A minibinder for a glycosyltransferase 2-like protein

The starting design is a helical minibinder of 70 residues, with no reliably predicted position on its target, a glycosyltransferase 2-like domain-containing protein from Hyphomicrobiales. All structures here are computer models, and the effects on binding are predicted from them, not measured.

Target sequence: MLDADDEWYPDKLQRQFDRITSLREAGRDVSKLMVCGNIHHVDLDKGTERVKNFYVGYGEAGYGLARVLKGDNTPISQLAIMQTAFKRQIGDFDPALKRAQDWDYLIRFFRLGGWIEFLPSPPLAIFNFARGGRDADVVRSCMMAVIDKHLEAYTEAGVDPDAVRVSVQGYIDSFKEDFAS

Starting binder: MSITQEEFAALIARLEAELAGRDEPRLEEARLRLDDLKYQLKQRRRGDPMEYDEAAVEYDVERIRELLAQ

Folding the sequences together gives this model.
């Protein structure tokens, strides 16, 4: 049985760097590019596994920000490859957020002109998931704080933050169902 | 894609049938993606807009078909 540590597939970095090279050779400005992909998701509690897809977008203007503001299937930043200079411009995870720090980070990434290239297949890594230690009230509170923090971005992108708050509550409700054994 | 929950379940069943009894190594990814489709149907039935991802569904379907066609 695999332990809780994540494992990279052997060719992960090569595939990510090859895509960056290909995009640069095609004339794209890769300075704000994040290269992500899907993972082989192992649910240790249920004994199931699947491919978990993250946002499949190709840097269309405005599309990424509006999507991330809605909270739709955000990428796992630990798998991302991105230039250090841009990481420095975005800054660190918000230390006030115990949860949803990745969501906040991606919103900031897109607000600064970041764009994502998604590697379709095969998955980049194995991620072993266990539900222990999650607190639904903390998750909800942090997600609501992310929305509140970025209200200006919601206005600029034409995304209704109240609709997103409703979606967050639906997510939290399903999250509690998964904990009810 | 614009399909009903019933159409989505039927699509999953058809793809599962096409994968049945095949053991080619490249089709292991297709089985994991089929399991993602089952996960997505569950989230759609729950009405969970943050976990249901129509773009991921479309991608999984197309990728499974590509793998089957090889």

Each step changes binder residues in the incumbent, the best design so far, and is compared with it.

Step 1. What happens with glutamine in place of Arg33 in helix 2 and alanine in place of Tyr59 in helix 3?

Result: The design ranks far higher and becomes the incumbent. The binder now has a defined position, with Gln33 against target Val51 and hydrogen-bonded to target Ser121, and Ala59 against target Val56. Smaller side chains may let both helices approach these valines, though neither change is tested alone.

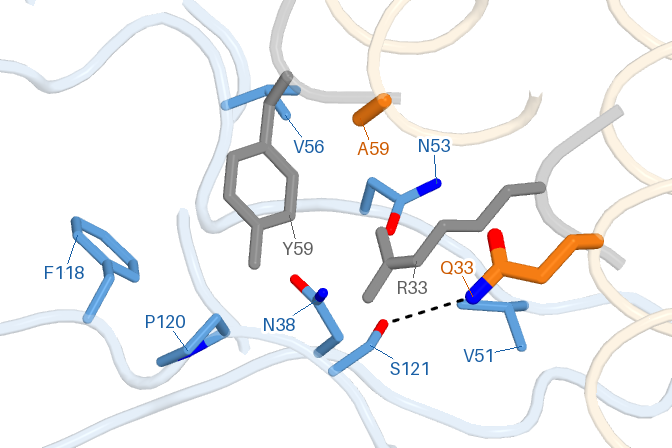
Glutamine in place of Arg33 and alanine in place of Tyr59 near target Val51, Val56 and Ser121, with old side chains gray, new ones orange and target residues blue. These views use one predicted model apiece and draw its polar contacts as dashes; the description keeps to bonds found in a majority of the models.

Step 2. What about methionine in place of Asp36 in helix 2 and valine in place of Ala55 in helix 3?

Result: Predicted binding is much weaker. Asp36 forms a salt bridge with target Arg50 and Ala55 meets target Val56, whereas the variant has no dependable placement. Methionine cannot supply the negative charge, and valine may crowd a close fit.

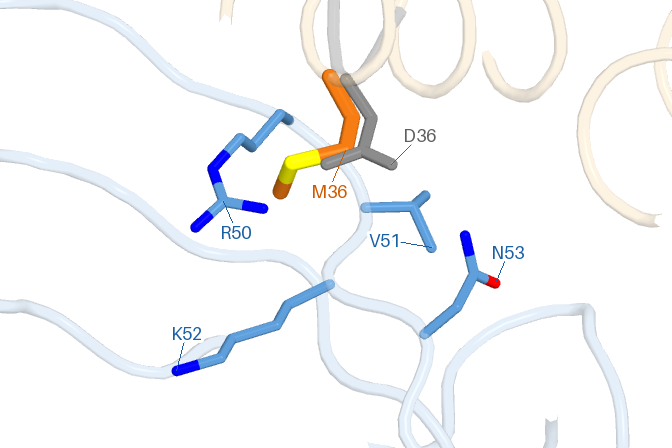
Methionine in place of Asp36, near target Arg50 and Asn53.

Step 3. How does the binder fare with arginine in place of Gln33 and, in a loop, proline in place of Asp48?

Result: It ranks far lower. Gln33 contacts target Val51 and Ser121, and Asp48 grazes target Ser174, but the variant's position is uncertain. The starting design shares both Arg33 and that uncertainty, suggesting that a long, charged side chain fits poorly here, although proline could also distort the loop.

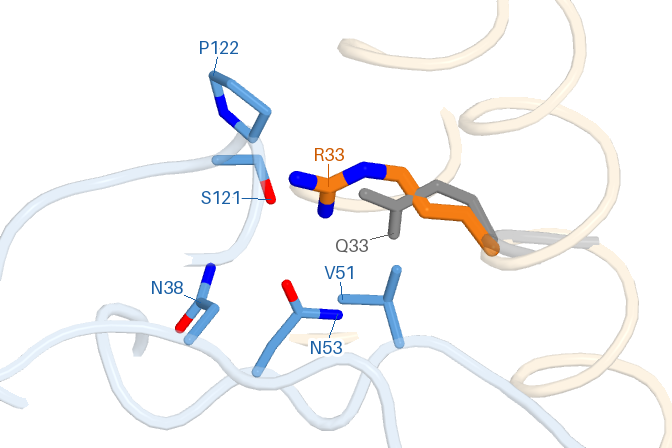
Arginine in place of Gln33, near target Val51 and Ser121.

Step 4. What follows from isoleucine in place of Leu32 in helix 2 and methionine in place of Ala55?

Result: Predicted affinity falls sharply, and no clear binding arrangement remains. Leu32 nestles among target His40, Glu49, Arg50 and Val51, its backbone hydrogen-bonded to that of Val51. Isoleucine branches nearer the backbone and may disturb this fit, while methionine may be too long beside target Val56.

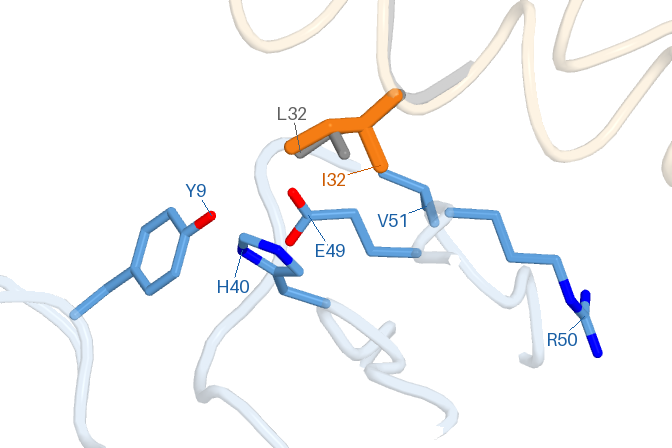
Isoleucine in place of Leu32, near target His40 and Val51.

Step 5. What is the effect of histidine in place of Gln33 and lysine in place of Arg46, both in helix 2?

Result: The predicted effect is positive, and both changes carry forward. Histidine keeps glutamine's contact with target Val51 and its hydrogen bond to target Ser121. Binder Arg46 brushes target Ser174 and Glu177, while lysine brushes only Glu177. Binder Ala56 gains contact with target Asn53, which may help, but the contacts offer no clear cause.

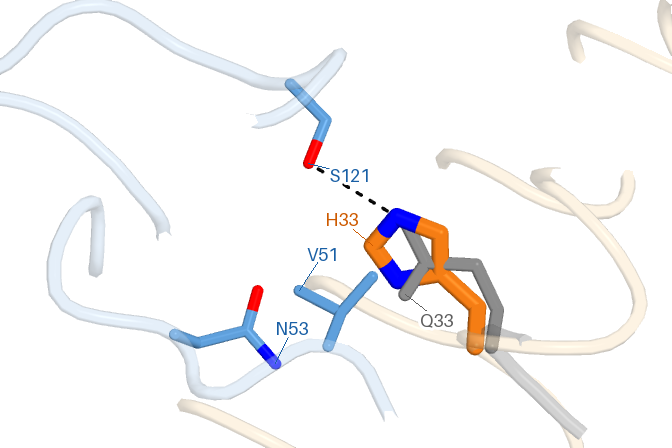
Histidine in place of Gln33, near target Val51 and Ser121.

Step 6. What about asparagine in place of Asp35 in helix 2, with serine in place of both Ala56 and Asp60 in helix 3?

Result: Predicted binding is improved, making this the incumbent. Asn35 stays against target Arg50 and adds a hydrogen bond to the backbone of target Glu49. Ser56 turns alanine's simple contact with target Asn53 into hydrogen bonding, and Ser60 keeps aspartate's bond to that residue. The hydrogen bond to target Ser121 passes from binder His33 to Glu29. The added bonds plausibly help, as might removing a negative charge near target Glu49, but no single change can be credited.

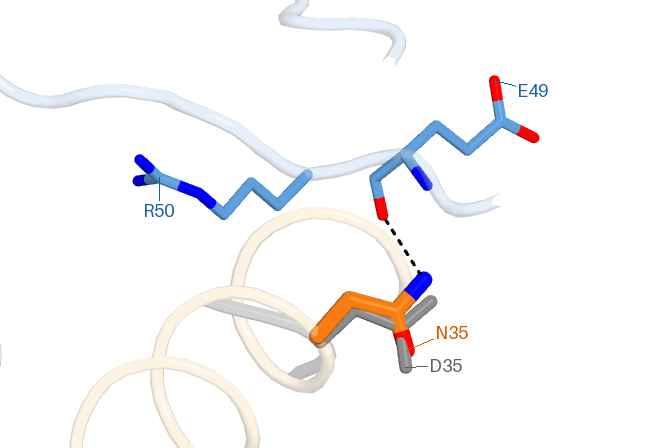
Asparagine in place of Asp35, near target Glu49 and Arg50.

Step 7. What do alanine in place of Pro49 and glutamate in place of Asp53 do in the loop?

Result: The design ranks lower. Neither proline nor alanine holds a lasting target contact, and glutamate loses Asp53's light touch on target Val56. The binder shifts, and His33 regains its bond to target Ser121. These contacts do not readily explain the decline.

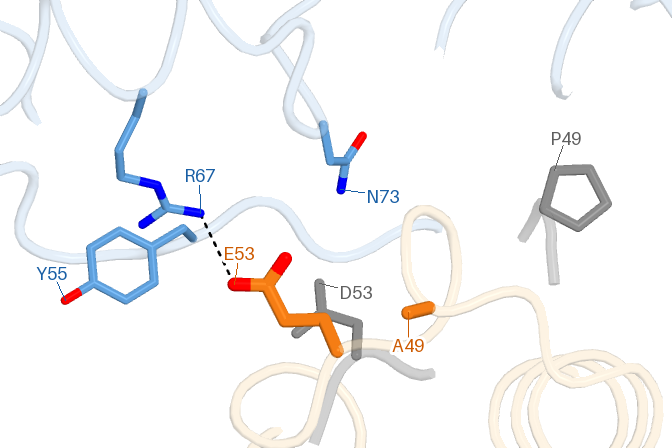
Alanine in place of Pro49 and glutamate in place of Asp53, with target Tyr55, Arg67 and Asn73.

Step 8. What happens with asparagine in place of both Asp36 and Asp48?

Result: Predicted binding is reduced. Asn36 still meets target Arg50 and hydrogen-bonds to it, but the salt bridge and a bond to target Asn53 are gone. Asn48 trades a faint contact with target Glu177 for a hydrogen bond to target Ser174. The losses at position 36 probably outweigh that gain.

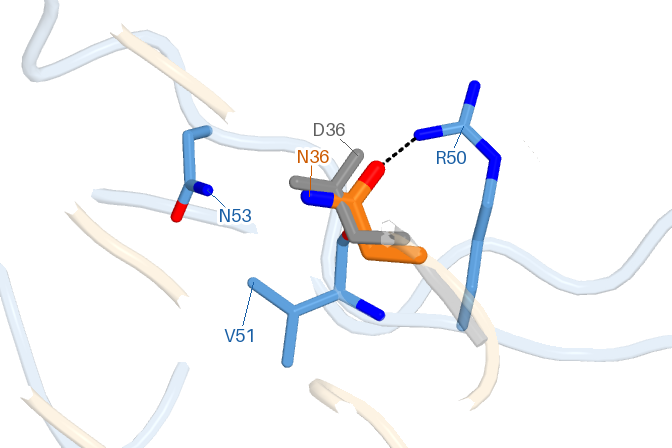
Asparagine in place of Asp36, near target Arg50 and Asn53.

Step 9. How about aspartate in place of Glu29 in helix 2, tyrosine in place of Met50 in the loop and glutamate in place of Ser60?

Result: The predicted effect is strongly negative, and the binder cannot be placed reliably. In the incumbent, Glu29 hydrogen-bonds to target Ser121 and lies along target Pro122 and Pro123, Met50 skims target Ser174, and Ser60 bonds to target Asn53. Aspartate may be too short to reach, or either larger residue may crowd the interface.

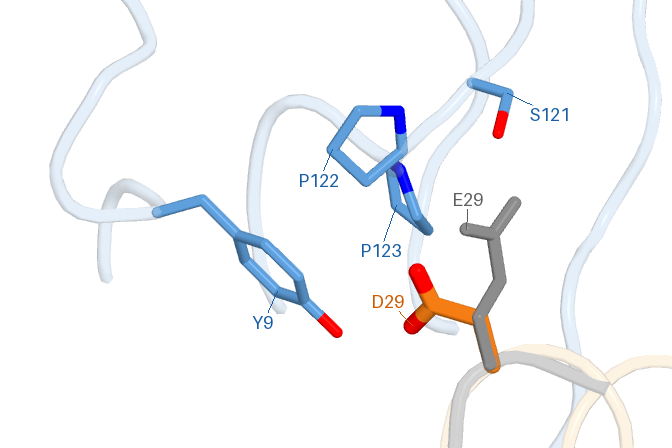
Aspartate in place of Glu29, near target Ser121, Pro122 and Pro123.

Step 10. What comes of methionine in place of Glu29 and phenylalanine in place of Leu32?

Result: The variant ranks far lower, with no settled position. Methionine lacks the carboxylate that suits the hydroxyl of target Ser121, and an aromatic ring may overfill leucine's space by target His40 and Val51.

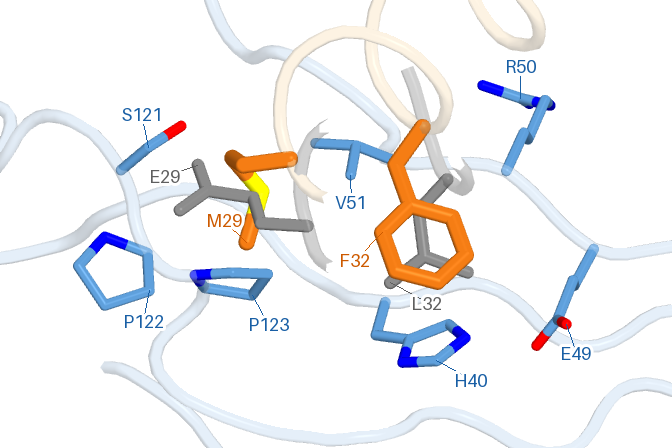
Methionine in place of Glu29 and phenylalanine in place of Leu32, with target His40, Val51 and Ser121.

Step 11. What about histidine in place of Glu29 and lysine in place of Asp53?

Result: Predicted affinity falls steeply. His29 still meets target Pro122 but loses the target's Pro123 and the bond to Ser121. Lys53 gives up a marginal contact with target Val56. Position 29 seems the likelier cause, though reversing a loop charge could contribute.

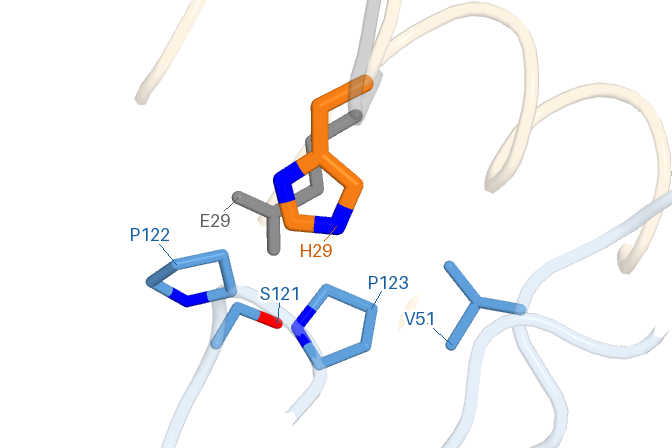
Histidine in place of Glu29, near target Ser121, Pro122 and Pro123.

Step 12. How do isoleucine in place of His33 and threonine in place of Met50 compare?

Result: Predicted binding is far weaker. Isoleucine keeps the contact with target Val51, while position 50 goes from grazing target Ser174 to grazing target Asp72. As the binder shifts, Asp36 gains contact with target Val51 but loses its bond to target Asn53, and Ala55 leaves target Val56. This rearrangement may account for the decline.

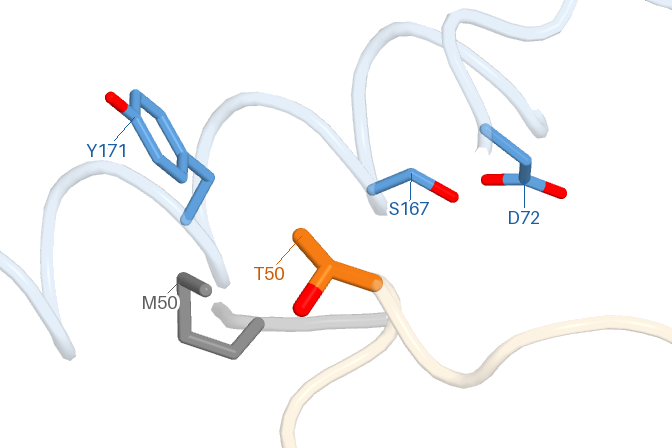
Threonine in place of Met50, with target Asp72, Ser167 and Tyr171.

Step 13. What follows from glutamine in place of His33, asparagine in place of Asp48 and glycine in place of Ala55?

Result: Predicted binding is essentially unchanged, and the incumbent stays. The binder moves, with Gln33 keeping target Val51 and adding hydrogen bonds to target Asn53 and Ser121. Binder Asn48 and Lys46 both bond to target Ser174. However, Gly55, lacking alanine's methyl group, hardly reaches target Val56, and binder Asp36 and the Ser56 backbone lose bonds to target Asn53. Gains and losses appear to cancel.

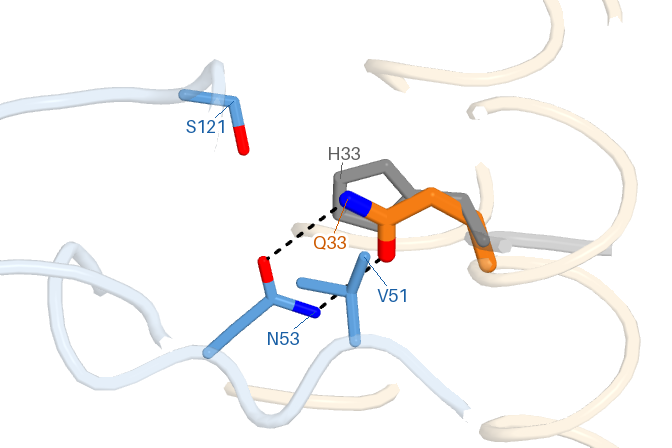
Glutamine in place of His33, near target Val51, Asn53 and Ser121.

Step 14. What happens with lysine in place of Glu29 and arginine in place of Tyr39, both in helix 2?

Result: The design ranks much lower and has no convincing placement. Lysine reverses the charge beside target Ser121. Tyr39 rests against target Arg50, so arginine there may be repelled.

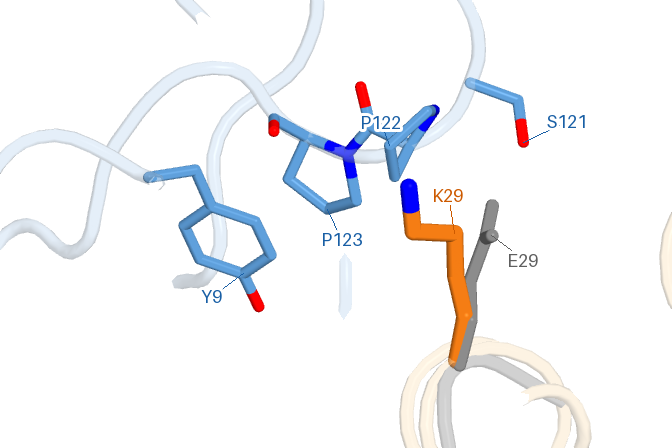
Lysine in place of Glu29, near target Ser121 and Pro122.

Step 15. What does tyrosine in place of both Glu29 and Lys42 do in helix 2?

Result: Predicted binding is greatly reduced, leaving the binder's position unresolved. Removing Lys42 should ease repulsion from the target's nearby Lys46. Any such benefit seems outweighed, perhaps by the bulky rings or the loss of Glu29's bond to target Ser121.

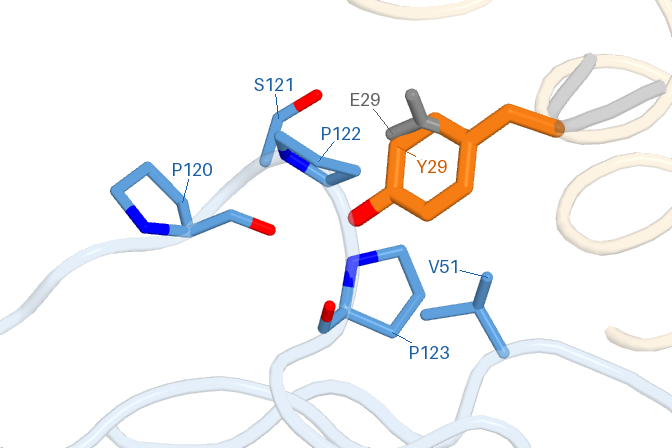
Tyrosine in place of Glu29, near target Ser121, Pro122 and Pro123.

Step 16. What about isoleucine in place of Leu32 and tryptophan in place of Tyr39?

Result: Predicted affinity falls a long way, and no trustworthy complex emerges. Both variants with Ile32 fare this way, suggesting that the site by target His40 and Val51 prefers leucine's shape. Tryptophan may also be too bulky for tyrosine's spot against target Arg50.

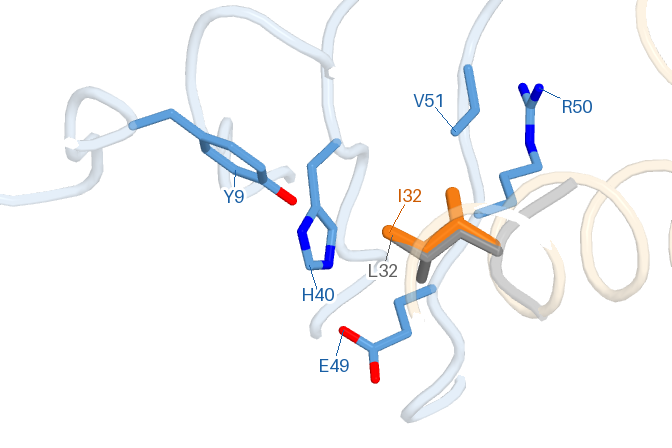
Isoleucine in place of Leu32, near target His40, Arg50 and Val51.

The best design overall comes from step 6. It carries His33, Asn35, Lys46, Ser56, Ala59 and Ser60, ranks far higher than the start and has a confidently predicted interface.

Final binder: MSITQEEFAALIARLEAELAGRDEPRLEEARLHLNDLKYQLKQRRKGDPMEYDEASVEASVERIRELLAQ

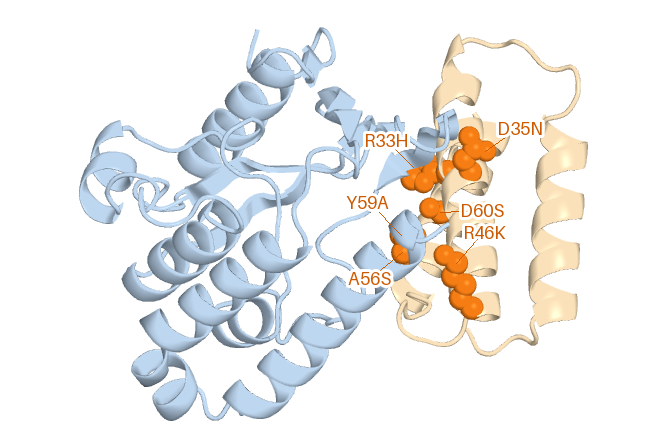
The final complex, with the target pale blue, the binder pale orange and side chains that differ from the start as orange spheres.

What does this target want from a binder? The predictions favor a helix 2 laid along the target's Glu49 to Asn53 stretch. Leucine at binder position 32 fits beside target His40 and Val51, while Asn35, negatively charged Asp36 and aromatic Tyr39 gather around target Arg50. Position 33 suits histidine or glutamine against target Val51. Glutamate at 29 reaches target Ser121 and the adjoining prolines, and binder Lys46 forms a salt bridge with target Asp178. On helix 3, the predictions favor alanine at 55 and 59 near target Val56 and small hydrogen-bonding residues at 56 and 60 for target Asn53, with Arg63 resting against target Ser121.

They disfavor replacing Glu29 or Leu32, removing the charge at 36, arginine at 33 and extra bulk at 39 or 55. Because every step combines changes, each of these preferences is an inference.